Student: The target is a bacterial HTH gntR-type domain-containing protein: MEFREQQAIYLQIAEYVCEQILLKQWPLNAKVLSIRDLAVMMEVNPNTVQRAYDFLQQREIIVNKRGVGYFVAEGAIAKVIALRREQFIEHELPVFFRNVYLLKMPLEEIQARYNQFIDDNFKEK

The starting design is a 64-residue minibinder: PAEQIRLFRILLRIYRAARANGLSYGRLRRKMKRAQRRHVGNSSPAIRKFFRSQIGWLLRMYAQ

A model of the two together, with the target as the first chain:
Amino acid sequence: MEFREQQAIYLQIAEYVCEQILLKQWPLNAKVLSIRDLAVMMEVNPNTVQRAYDFLQQREIIVNKRGVGYFVAEGAIAKVIALRREQFIEHELPVFFRNVYLLKMPLEEIQARYNQFIDDNFKEK
Amino acid sequence: PAEQIRLFRILLRIYRAARANGLSYGRLRRKMKRAQRRHVGNSSPAIRKFFRSQIGWLLRMYAQ
């Protein structure tokens, strides 16, 4: 079995941006944080943020409007969902199902815990 | 964006201290929930939602 190494920092920054898009913290056509502001926020080298933004732009998740900044691209949510959904279903979901089976967790318990998780983390209280 | 940067950096300090001290995921989660109540408990819904989403991101990074 092979160990997976820690992901490179610029890819972790790219994942942050994708999550803000999926959670609609940055909606379609919204201006994303500048490279400078994101570098300050995460306390990383601006060049690392630039590399993350190049990665996302190549995948048409964000777009550079020259002289204005970076924006969430049209179709960005669908592109992020499709890639991450396939990876989740192939690599994470089987591990989850194995544990649910071995720990004898009823599906109604899973549903209740999911609803509580959504209430705690994504709904206004 | 100055407010969002400031709020994220509060969480980043908690995250880094947890890393340095080897806190469990559950203990970090509880510390971040306390920070949410302390720092944004009386804030607008949008600011509370932002803070909560950043907690979720940092907790996922901690679990990796």

Where do they meet?

Tutor: The binder's first helix lies against target D37 and V40 to E43. Its third helix meets target Y16, E19 and Q20 and reaches N121 and E124. All structures and effects on binding here are computed predictions, not measurements.

Student: What does R9I do to the binder?

Tutor: R9, in helix 1, hydrogen-bonds to the target's V40 backbone, rests against M41 and forms a salt bridge with E43. Predicted binding is greatly reduced. The model cannot place the mutant reliably, probably because isoleucine supplies neither polar interaction.

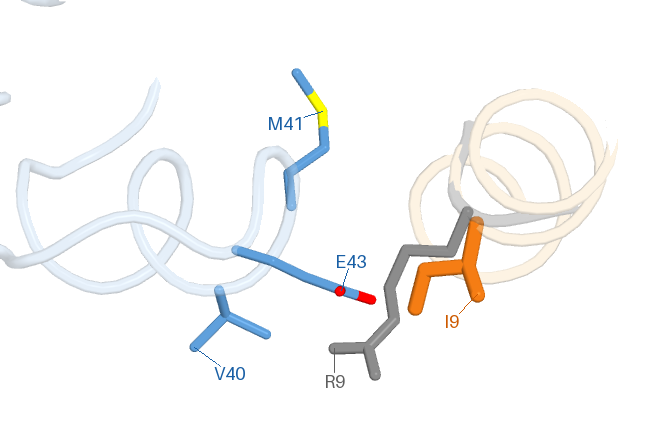
R9I laid onto the earlier pose, with the old side chain gray, the new one orange and target V40, M41 and E43 blue. These views use one predicted model apiece and draw its polar contacts as dashes; the discussion ignores those that don't recur across predictions.

Student: What about P1K?

Tutor: P1, at the binder's tip, touches target L33. The change is predicted to be harmless. Lysine keeps that contact and hydrogen-bonds to the target's K31 backbone, but brings no clear gain, so proline stays.

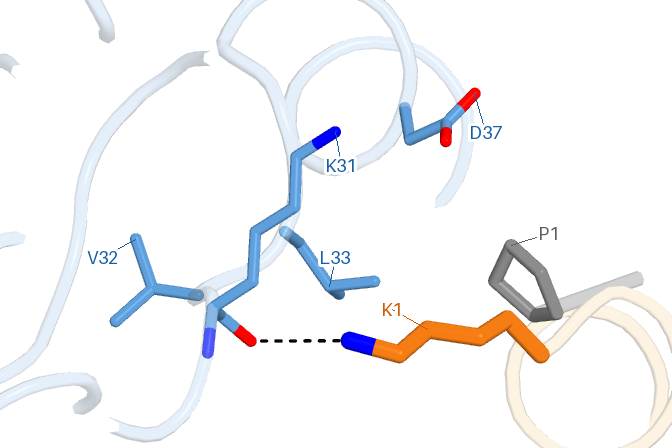
P1K near target K31 and L33.

Student: And Q54M?

Tutor: Q54, in helix 3, lies against target Y16 and hydrogen-bonds to Y16 and Q20. By the model, this mutant is far less likely to bind. No dependable pose emerges. Methionine is similar in size but lacks the amide, suggesting that those hydrogen bonds matter.

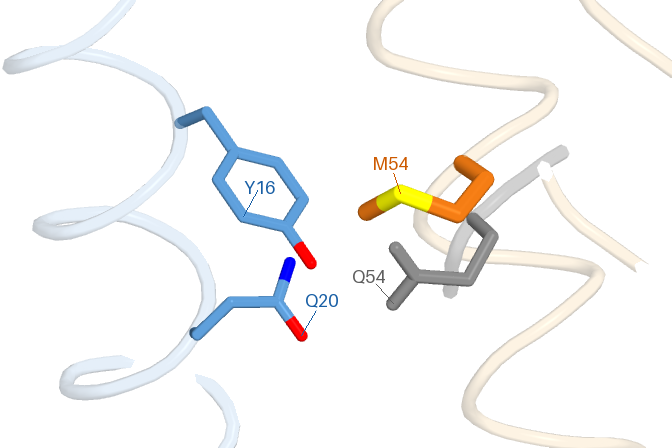
Q54M with target Y16 and Q20.

Student: What happens with S53D, next door?

Tutor: S53 only grazes target Q20, L23 and Q25. Predicted binding is improved, and this becomes the working design. Aspartate sits against L23 and hydrogen-bonds to Q25. Binder F8, K49 and F50 also gain contacts with target Y16, L23 and Q25, respectively, so it may help seat the helices.

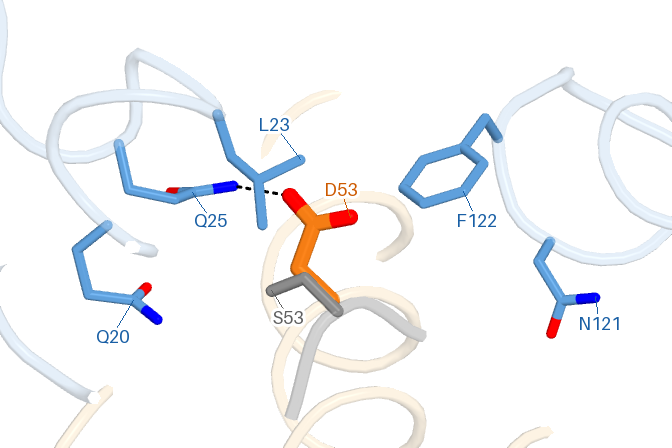
S53D among target Q20, L23 and Q25.

Student: How about I5V, F8V and R52K together?

Tutor: In helix 1, I5 touches target D37 and M41, and F8 touches Y16, M41 and M42. In helix 3, R52 meets target N121. Predicted binding is weaker. Both valines reach only M41, while lysine keeps N121 and bonds to the target's D120 backbone. Binder R48 also loses its salt bridge to target E124. Smaller side chains may loosen the packing, but no single change can be blamed.

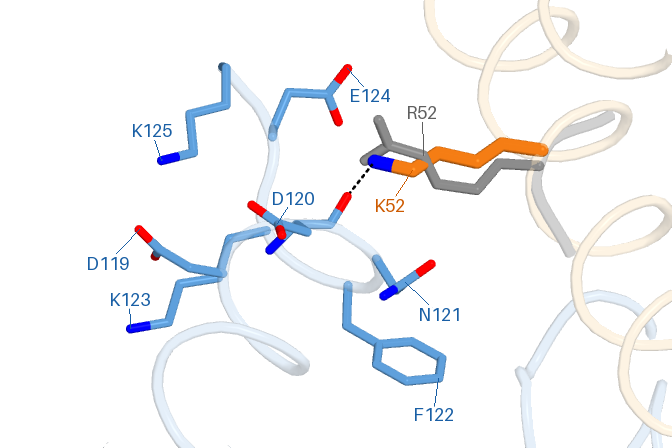
R52K near target D120, N121 and E124.

Student: And Q36E with R60Y and M61R?

Tutor: Q36, in helix 2, has no lasting target contact. In helix 3, R60 pairs with target E15 and E19 but sits near positive R84, and M61 touches target Q12. The combination is predicted to be helpful, and all three join the working design. R61 hydrogen-bonds to Q12 and forms a salt bridge with E15, despite nearby target R4. Y60 skims E15, and E36 stays free. Moving the positive charge may suit this patch, though the contributions are not separated here.

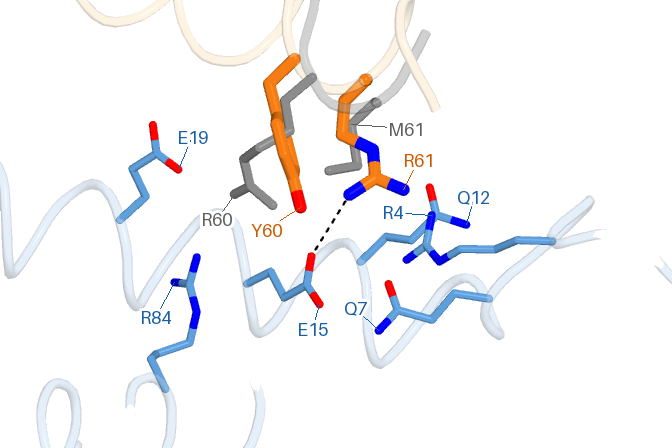
M61R and R60Y with target Q12, E15, E19 and R84.

Student: What does F8L do?

Tutor: F8 spans target Y16, M41 and M42. Predicted binding is much weaker. Leucine retains only M41, and binder L12 and R16 lose their packing against target E43. The broad aromatic ring seems to bridge a surface that smaller side chains cannot.

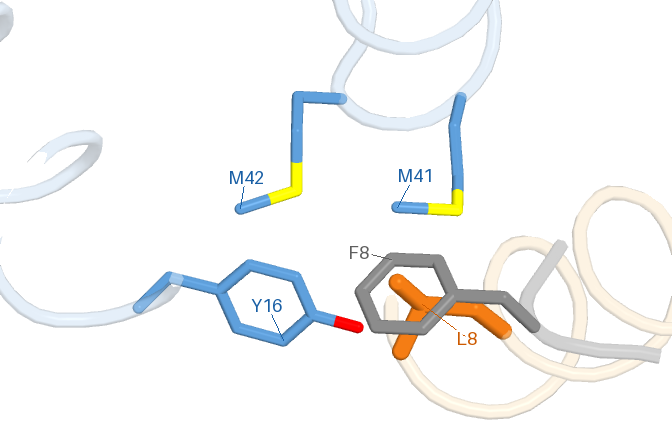
F8L with target Y16, M41 and M42.

Student: And P1M?

Tutor: P1 still rests on target L33. The change is predicted to be harmful. Methionine touches L33 too, so the contacts do not explain the result.

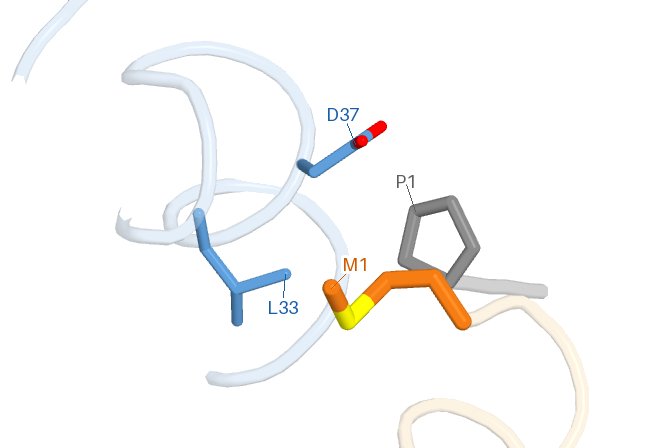
P1M near target L33 and D37.

Student: What about L58F?

Tutor: L58, in helix 3, makes no consistent target contact. The mutant is more likely to bind, by the model, and becomes the working design. Phenylalanine also stays off the target, while binder Y60 gains packing against target E15 and binder L12 loses target M42. The larger ring may adjust how the binder's helices sit, but the contacts leave the cause uncertain.

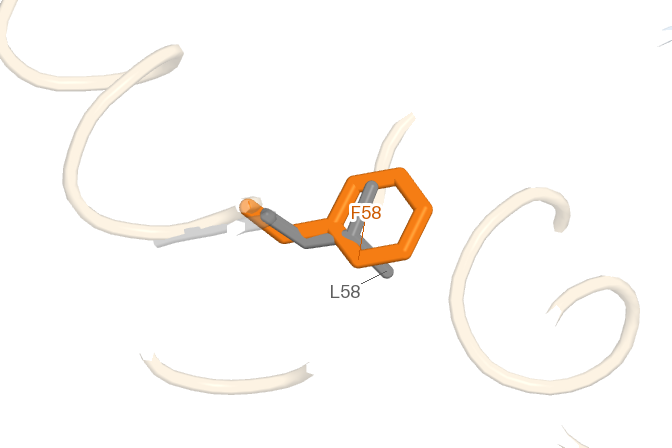
L58F, with no target residue close enough to draw.

Student: How does F50M fare?

Tutor: F50, in helix 3, leans on target Q25. Predicted binding is reduced. Methionine still meets Q25, but binder Q54 loses its contacts with target Y16 and Q20. The rigid ring may hold this stretch in position.

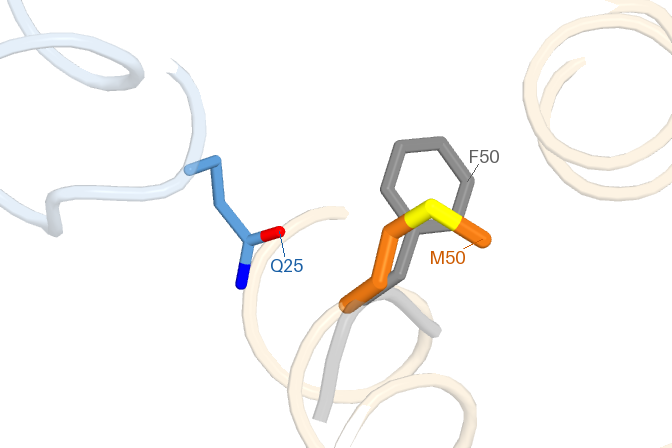
F50M beside target Q25.

Student: And I5Q?

Tutor: I5 lies against target D37 and M41. Predicted binding is sharply reduced. Glutamine keeps only M41, and binder P1 leaves target L33. A flexible polar side chain probably fills this spot less well than a branched hydrophobic one.

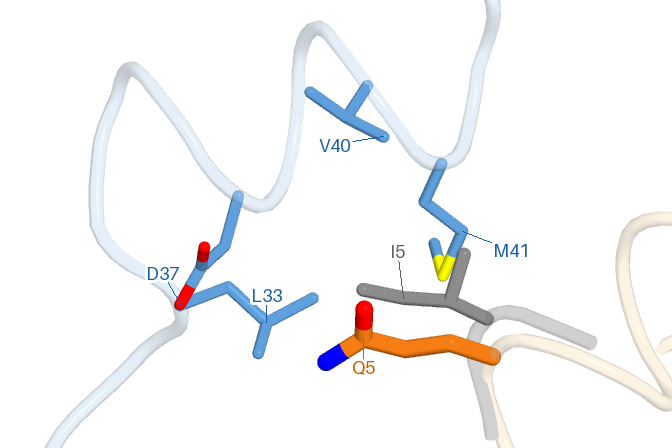
I5Q with target L33, D37 and M41.

Student: What about P1V, K49R and R61M together?

Tutor: P1 touches target L33, K49 in helix 3 bonds to the target's L23 backbone, and R61 engages target Q12 and E15. The set is predicted to be very harmful. Valine keeps L33, R49 trades L23 for a salt bridge with target E124, and methionine merely brushes Q12. Losing the E15 pairing and the backbone bond could both contribute.

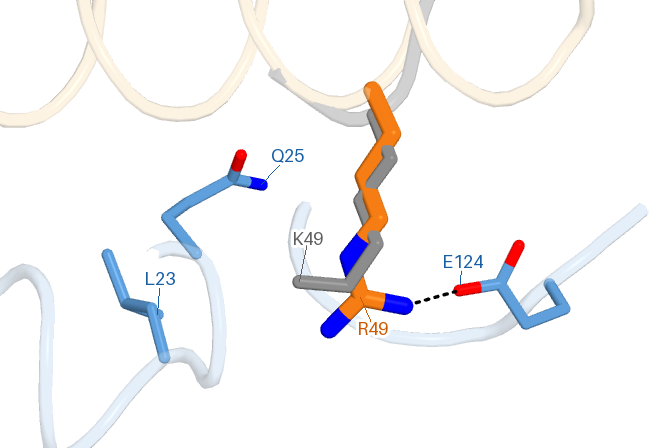
K49R with target L23, Q25 and E124.

Student: What does R13E do?

Tutor: R13, in helix 1, has no regular partner on the target. Predicted binding is essentially unchanged, and arginine stays. Glutamate lies near the like charge of target E43, and binder R9 loses target M41, apparently at little cost.

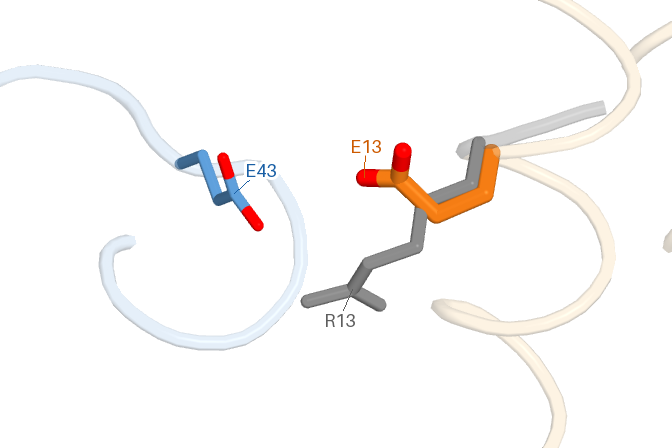
R13E near target E43.

Student: And G56R?

Tutor: G56, in helix 3, has no persistent target contact. By the model, the mutant is less likely to bind. Arginine reaches target F122, which does not explain the loss, though its bulk may be awkward here.

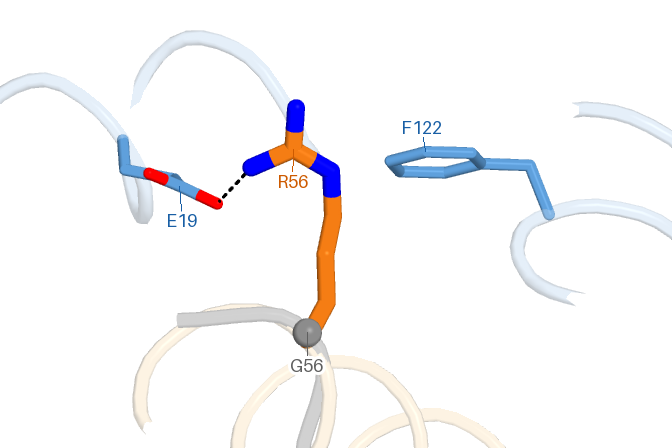
G56R with target E19 and F122.

Student: How about R27E?

Tutor: R27 sits in helix 2, off the interface. The charge reversal is predicted to be harmless, but is not carried forward. Glutamate does not engage the target either, which probably explains the indifference.

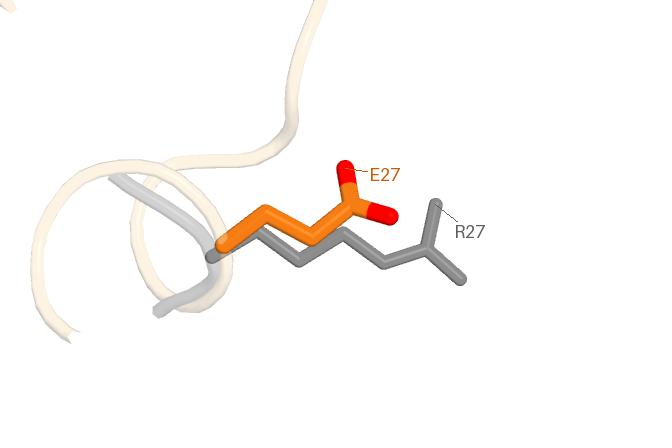
R27E, with no target residue within drawing range.

Student: What happens with Y60R?

Tutor: Y60 now rests against target E15 and hydrogen-bonds to it. Restoring arginine makes predicted binding weaker. It pairs with target E19 but lies near target R84, and binder R61 loses its packing on target Q12. Neutral tyrosine probably suits these mixed charges by avoiding repulsion.

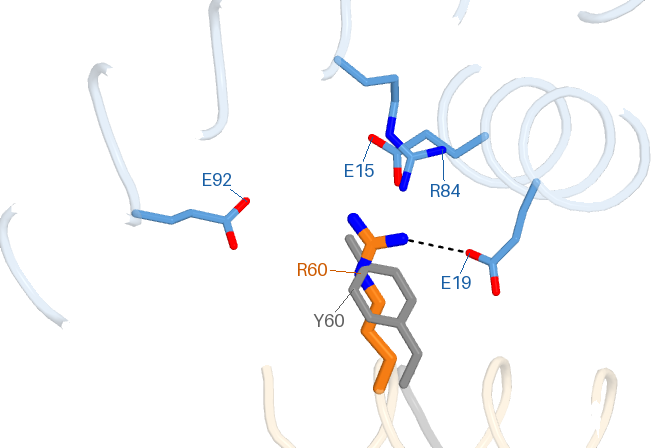
Y60R among target E15, E19 and R84.

Student: And R61H?

Tutor: R61 touches target Q12 and forms a salt bridge with E15. Predicted binding is reduced. Histidine hardly reaches Q12, and binder Y60 also loses E15. Being shorter and mostly neutral, histidine likely cannot replace arginine's reach and charge.

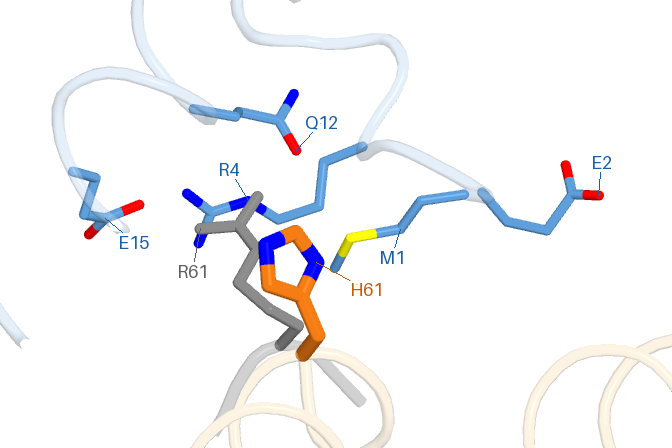
R61H near target Q12 and E15.

Student: What about R13Q?

Tutor: R13, as before, has no stable target contact. Predicted binding is about the same, so the working design stands. Glutamine just grazes target E43, consistent with a tolerant position at the rim.

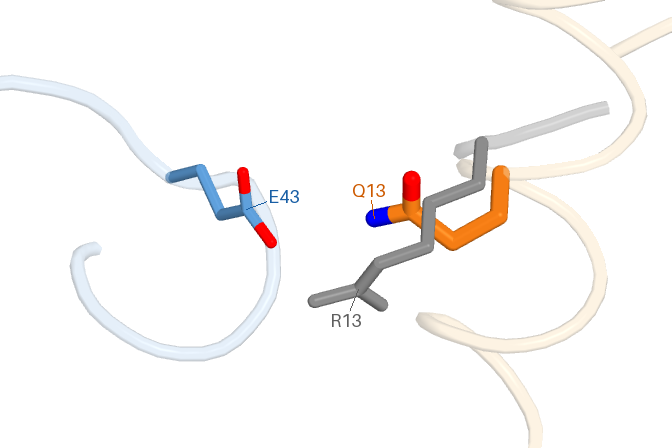
R13Q beside target E43.

Student: And R16H with F50I and R61Y?

Tutor: R16, in helix 1, forms a salt bridge with target E43. F50 meets target Q25, and R61 meets target Q12 and E15. The mutant is much less likely to bind, by the model. Its placement is too uncertain to read contacts from. Removing salt bridges from both helices is a plausible cause, but the changes cannot be disentangled.

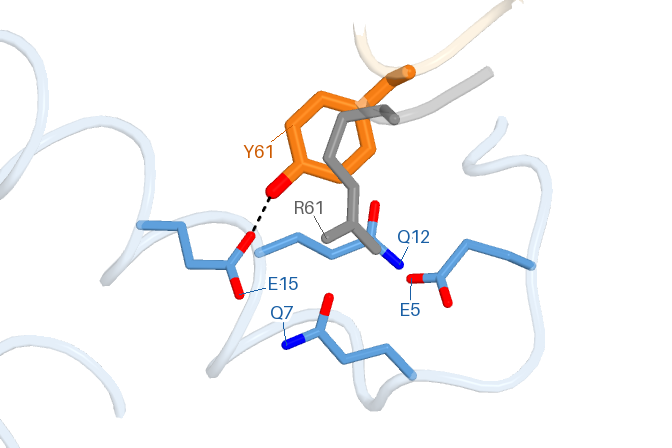
R61Y with target Q12 and E15.

Student: Which design comes out best?

Tutor: The one carrying Q36E, S53D, L58F, R60Y and M61R: PAEQIRLFRILLRIYRAARANGLSYGRLRRKMKRAERRHVGNSSPAIRKFFRDQIGWFLYRYAQ

Its predicted binding is much stronger than the start's, and its interface is modelled with confidence.

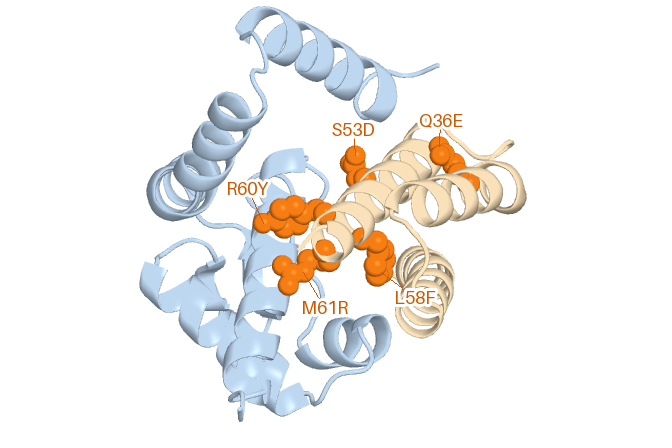
The final complex, with the target pale blue, the binder pale orange and the side chains changed from the start as orange spheres.

Student: So what does this target want from a binder?

Tutor: On binder helix 1, the predictions favor hydrophobic I5 and aromatic F8 around target M41, with a long, positive R9 reaching the target's V40 backbone and E43. Binder R16 also pairs with E43, though it is never changed alone.

On helix 3, they favor aromatic F50 and acidic D53 at target Q25, and the Q54 amide at target Y16 and Q20. Neutral, hydrogen-bonding Y60 and positive R61 share target E15, while F58 appears to help indirectly.

They argue against shrinking F8, making I5 polar, making R9 or Q54 hydrophobic, and placing methionine at binder position 1 or arginine at 56 or 60. Binder positions 13 and 27 tolerate the changes tried.